# Replacements in a nanobody against a DUF7678 domain-containing protein

The target is a bacterial DUF7678 domain-containing protein: MPEHTITTDCVWRNWLGGTVDSLPFAAKICDINSPDGIDNGRVLKLFLYTEDGEQELAAYERGWSIYPTGKQEASMDALIAYCATLPPADDWHIQAGGENPTLC

The starting nanobody, numbered sequentially along its chain: DVQLVESGGGLVQPGGSLRLSCAASGFTFSSYAMGWFRQAPGKEREFIGAIDSSGDSAYYAISERGRFTISRDNSKNTLYLQMNSLRPEDTAVYYCAAVKSRNWYFLIPSRYKYWGQGTLVTVSS

Co-folded model of the target and the binder:
Amino acid sequence: MPEHTITTDCVWRNWLGGTVDSLPFAAKICDINSPDGIDNGRVLKLFLYTEDGEQELAAYERGWSIYPTGKQEASMDALIAYCATLPPADDWHIQAGGENPTLC
Amino acid sequence: DVQLVESGGGLVQPGGSLRLSCAASGFTFSSYAMGWFRQAPGKEREFIGAIDSSGDSAYYAISERGRFTISRDNSKNTLYLQMNSLRPEDTAVYYCAAVKSRNWYFLIPSRYKYWGQGTLVTVSS
């Protein structure tokens, strides 16, 4: 089964920043499913970039303005699924306060 | 030549305060968002917070619950970090960095284009 590597480098409120398969991302995540989220899910905003960070591969903010193709779409889908598994943001903040994840 | 130069580090007792400055030159300071990072010996570099290009909005890593304040003065090309209630675990080299002010780039360390050399803060009794 294909595996994807996700790191979380920065946490701010209900935002995560990190990498998925070496591609930088920033994602805003609701504690519950939302009609404003991707597929009525928990990811409210999503930005994915090329490995060097110079170009946007995906941009979702009240709808898709940039949608990725090829294996980059698979990386994005893995990220979205991962974000849906996260506890409420208050629990990230407790964990991020010195235990997990590594801050940037 | 672009330069970011941190200053204001030093030795301070637990519970004390320090104000760090980051002097910028060689680029249009008011067009960039700015971030503060720190790195303790033997640890990964850690995001502290960031401030937008106008100085109107500052963003803080949750672990810094109200002890630190980021500000900037675009007329002086200077970024500031006010640190209060300092603890020994705040001991680190503190870096300022600049990032283009768009698309939540401040959450992505690889987007920070310009970095300072760092200023050492030691919190010890």

Every structure and change in binding here is predicted, not measured.

## N103→K

Is the N103→K candidate predicted to bind more tightly or more loosely than the start? More tightly, so it becomes the parent sequence. The start has no reliable pose, whereas this CDR3 lysine forms a salt bridge with target E61, rests against target F47 and makes a backbone hydrogen bond to target Y49. Pairing opposite charges probably helps anchor the loop.

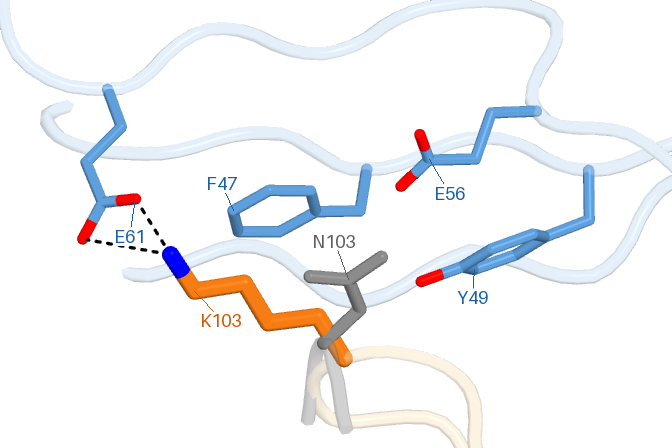
N103→K near target F47, Y49 and E61, with the old side chain gray, the new one orange and target residues blue. These views use one predicted model apiece and draw its polar contacts as dashes; the text follows the consensus of the predictions, so the two can differ.

## K103→L

Does K103→L improve predicted affinity? No, it drops sharply, and lysine stays. No convincing pose remains, plausibly because uncharged leucine cannot replace the salt bridge to target E61.

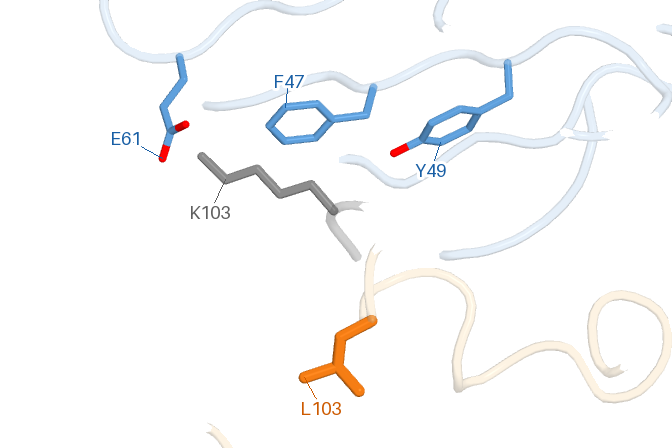
K103→L laid onto the earlier pose, beside target F47, Y49 and E61.

## R111→L

Does R111→L reduce predicted binding? No, it increases it greatly, and leucine joins the parent sequence. It keeps arginine's contact with target P24 but gives up hydrogen bonds to the backbone of target S22 and E51.

The pose shifts: binder I108 meets target Y49 and binder Y105 hydrogen-bonds to the backbone of target G53, while some contacts with target W12, F47 and Y49 disappear. A compact hydrophobic residue may let the loop settle better.

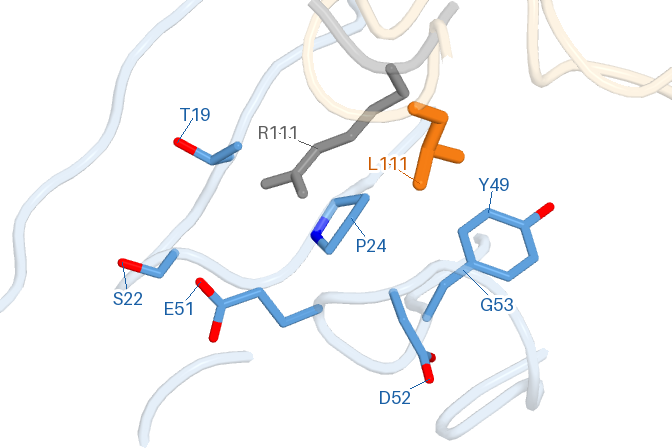
R111→L with target S22, P24, Y49, E51 and G53.

## L107→F

Would skipping L107→F mean missing a better binder? No, predicted binding falls steeply, so leucine remains. It lies against target W15, while phenylalanine yields no dependable pose. The rigid ring may be too bulky here.

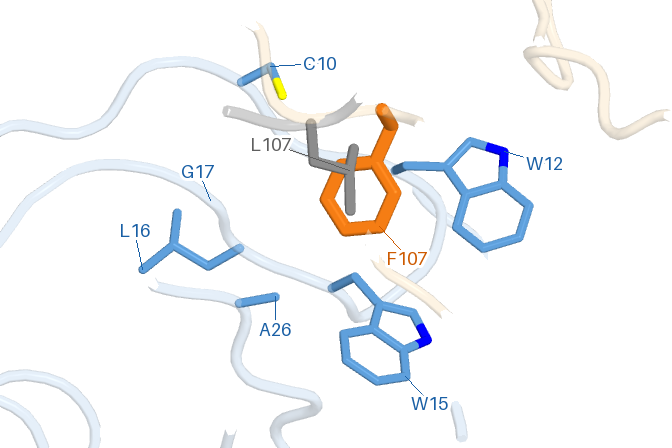
L107→F among target C10, W12 and W15.

## K103→R and F106→I

Is the candidate with K103→R and F106→I a stronger predicted binder than the parent sequence? Yes, and both replacements carry forward. Lysine by now only grazes target E61, and arginine restores the salt bridge. Binder position 106 loses its faint touch on target W12, which binder L107 now contacts, and binder R102 loses a hydrogen bond to target G53. Arginine's reach may help, but neither replacement is tested alone.

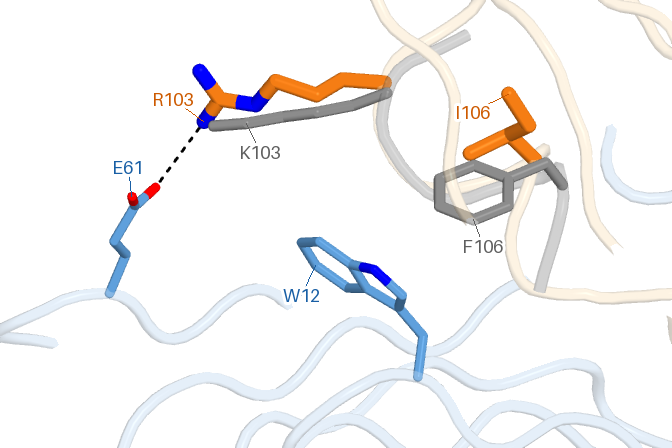
K103→R and F106→I with target W12 and E61.

## R103→K and L111→R

Do R103→K and L111→R together tighten or loosen modelled binding? They loosen it greatly, and neither is kept. Lysine contacts target F47, Y49 and E61, and arginine again bonds to the backbone of target S22 and E51, but binder I108 leaves target A26. With contacts gained as well as lost, these changes do not readily explain the drop.

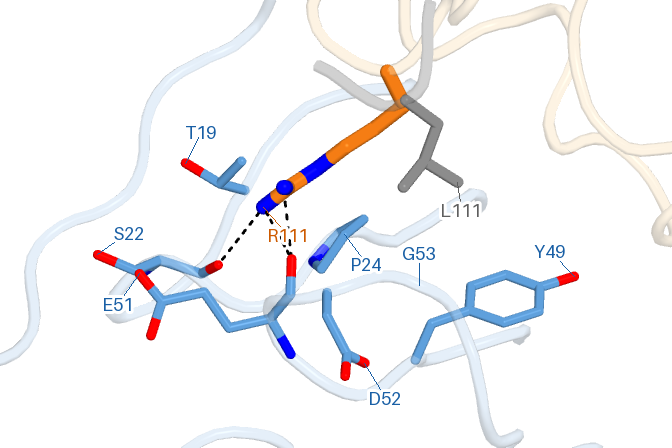
L111→R near target S22, P24 and E51.

## R103→N

Can R103→N improve affinity? No, computed affinity declines, and arginine stays. Asparagine makes a backbone hydrogen bond to target Y49 but loses the salt bridge to target E61, again suggesting that positive charge matters here.

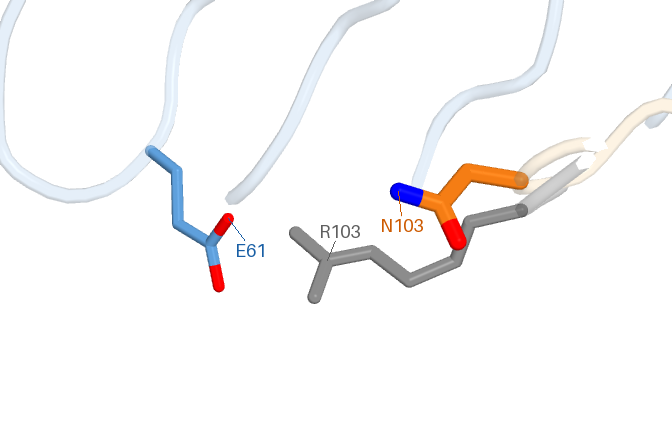
R103→N beside target E61.

## L111→Y

Does L111→Y weaken predicted binding? Yes, severely, so it is set aside. Leucine sits against target P24, but with tyrosine the complex cannot be placed reliably. A broad, stiff ring may fit poorly where leucine and flexible arginine both find room.

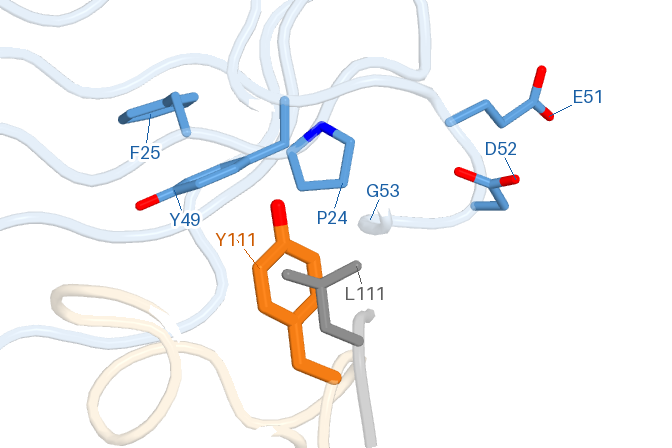
L111→Y with target P24, Y49 and E51.

## Y59→F

Would leaving out Y59→F cost us a better binder? No, predicted binding declines, and tyrosine remains. Both rings at this CDR2 position lean on target W12. The hydroxyl seems useful, though the contacts do not show why.

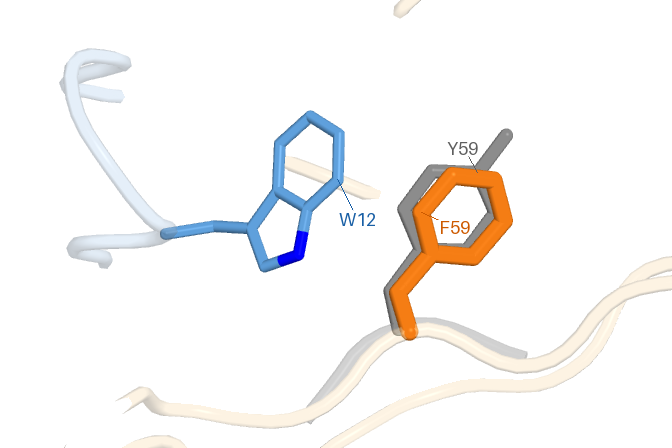
Y59→F beside target W12.

## P109→I and L111→R

Do P109→I and L111→R make a stronger binder? No, the prediction is about level, and the parent sequence stands. Isoleucine keeps proline's contacts with target D9 and C10 and adds a backbone hydrogen bond to D9. Arginine still touches target P24 and bonds to the backbone of target S22.

The pose moves, taking binder I108 off target A26 and Y49 while new contacts form with target W12 and C104. These may offset the losses, so arginine at 111 appears tolerable in some settings.

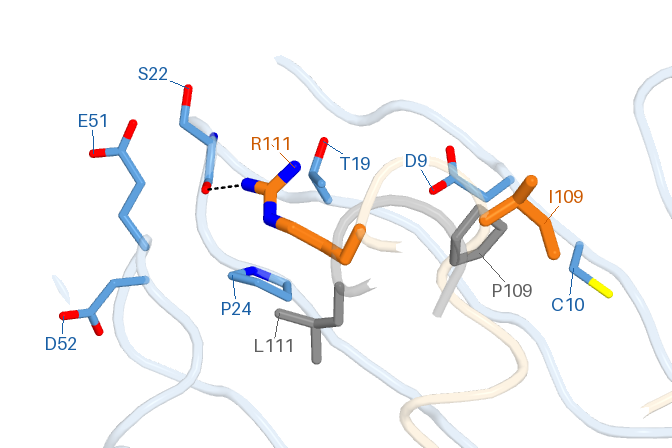
P109→I and L111→R with target D9, C10, S22 and P24.

## L107→E

Is the L107→E candidate a tighter or a looser predicted binder? Far looser, and it goes no further. Leucine nestles against target C10, W12 and W15, whereas glutamate gives no trustworthy pose. Burying a charge among these nonpolar side chains is probably costly.

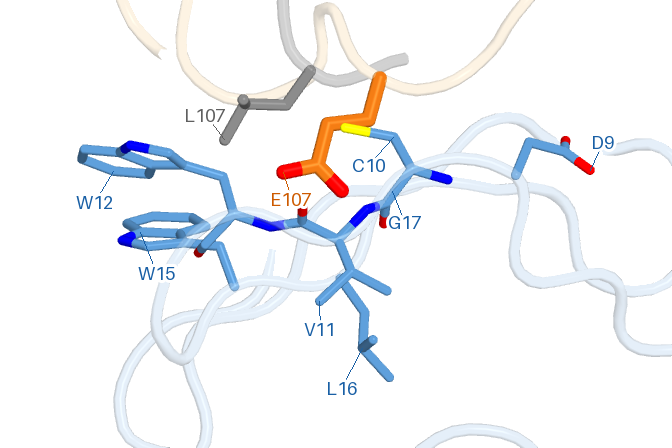
L107→E laid onto the earlier pose, among target C10, W12 and W15.

## Y59→M and I108→L

Does combining Y59→M with I108→L raise computed affinity? No, it falls a long way, and neither is retained. Methionine keeps the contact with target W12. Leucine holds target F25, A26 and Y49 but loses P24, while binder L111 gains target G53. This pair alone cannot tell us which replacement is responsible.

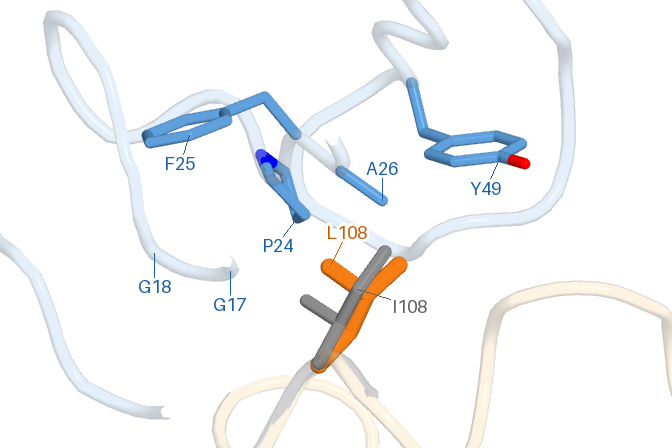
I108→L with target P24, F25, A26 and Y49.

## I108→L

Does I108→L by itself reduce predicted binding? Yes, heavily, so isoleucine stays. Leucine trades target A26 for G17, and binder L111 again meets target G53. Since the two side chains are isomers, this patch seems sensitive to where the chain branches. This replacement could account for the previous drop without Y59→M.

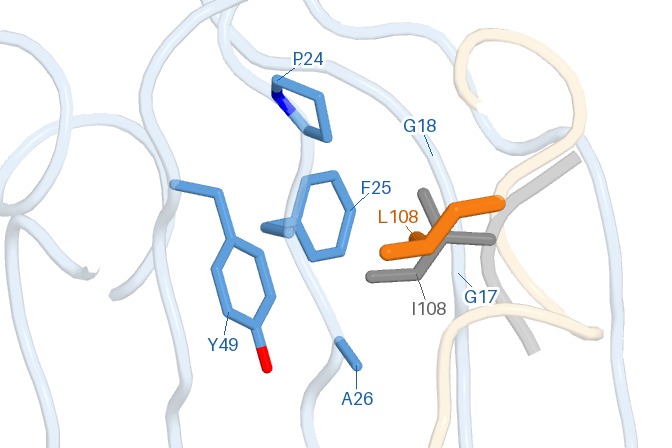
I108→L near target G17, P24, F25, A26 and Y49.

## P109→H

Would passing over P109→H mean overlooking a better binder? No, modelled binding weakens, and proline is kept. Histidine adds a backbone hydrogen bond to target D9 but loses target C10. Binder L107 also leaves target W12, and target A26 passes from binder I108 to W104. The new bond apparently does not repay the disturbed packing.

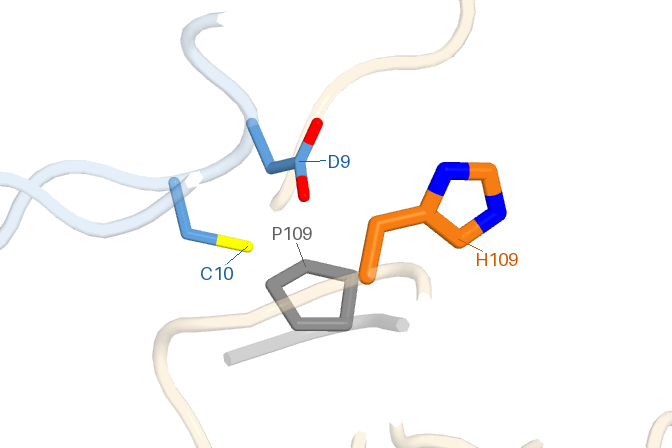
P109→H beside target D9 and C10.

## S110→L

Is the S110→L candidate expected to bind more strongly? No, much more weakly, so serine remains. Serine only brushes target G18, T19 and P24, while leucine presses against T19 and P24. The added contact does not explain the loss, although crowding is possible.

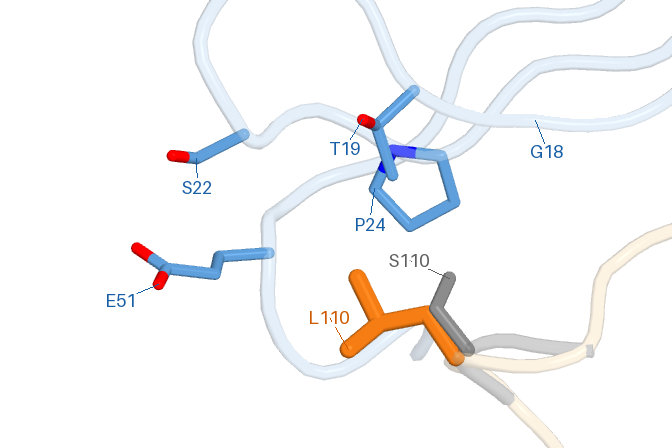
S110→L with target G18, T19 and P24.

## W104→E

Relative to the parent sequence, does W104→E give tighter or looser predicted binding? Much looser, and tryptophan stays. Glutamate still touches target W15 and F47 and adds A26, but it probably substitutes poorly for a large ring among aromatic neighbours. Binder R103 also ends up near target K45, where like charges may repel.

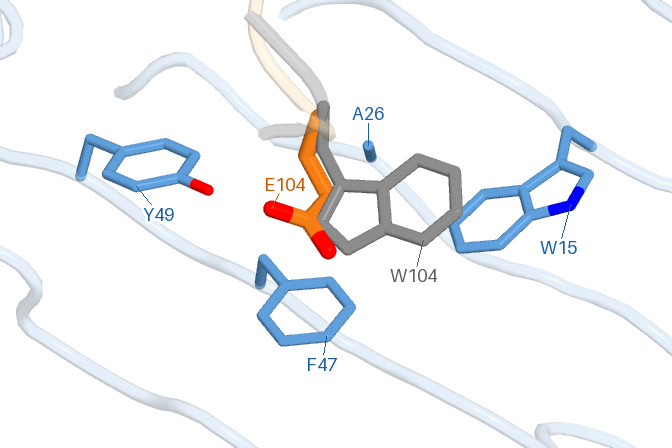
W104→E among target W15, A26 and F47.

## What this target wants from a binder

The best design overall carries N103→R, F106→I and R111→L and is predicted to bind far better than the start: DVQLVESGGGLVQPGGSLRLSCAASGFTFSSYAMGWFRQAPGKEREFIGAIDSSGDSAYYAISERGRFTISRDNSKNTLYLQMNSLRPEDTAVYYCAAVKSRRWYILIPSLYKYWGQGTLVTVSS

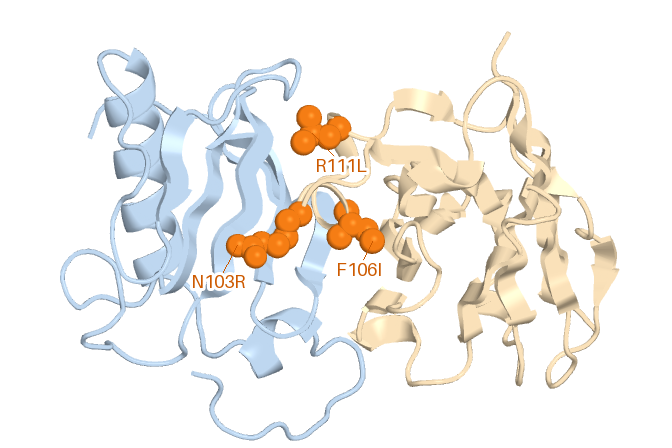
The final complex, with the target pale blue, the binder pale orange and side chains that differ from the start as orange spheres.

The predictions favor a closely fitted hydrophobic stretch of CDR3. Binder W104 lies against target W15 and F47, binder L107 against target C10, W12 and W15, and binder I108 against target P24, F25, A26 and Y49. Shape appears to count as much as hydrophobicity: the preferred residues are tryptophan at 104, leucine at 107 and β-branched isoleucine at 108. Beside them, the models favor proline at 109 against target D9 and C10, a small residue at 110, and leucine at 111 against target P24, although isoleucine at 109 with arginine at 111 does about as well.

Around this core, the predictions favor a positive charge at binder 103 to pair with target E61, and tyrosine at binder 59 against target W12. Other modelled contacts go untested: binder K100 pairs with target E54, binder Y105 meets target Y49 and G53, and the binder's framework F47 and I62 touch target C10 and H93, respectively.

The predictions argue against negative charge at binder 104 or 107, aromatic rings at 107 or 111, leucine at 108 or 110, histidine at 109 and an uncharged residue at 103. They also suggest caution about extra hydrogen bonds that come at the expense of the loop's hydrophobic fit.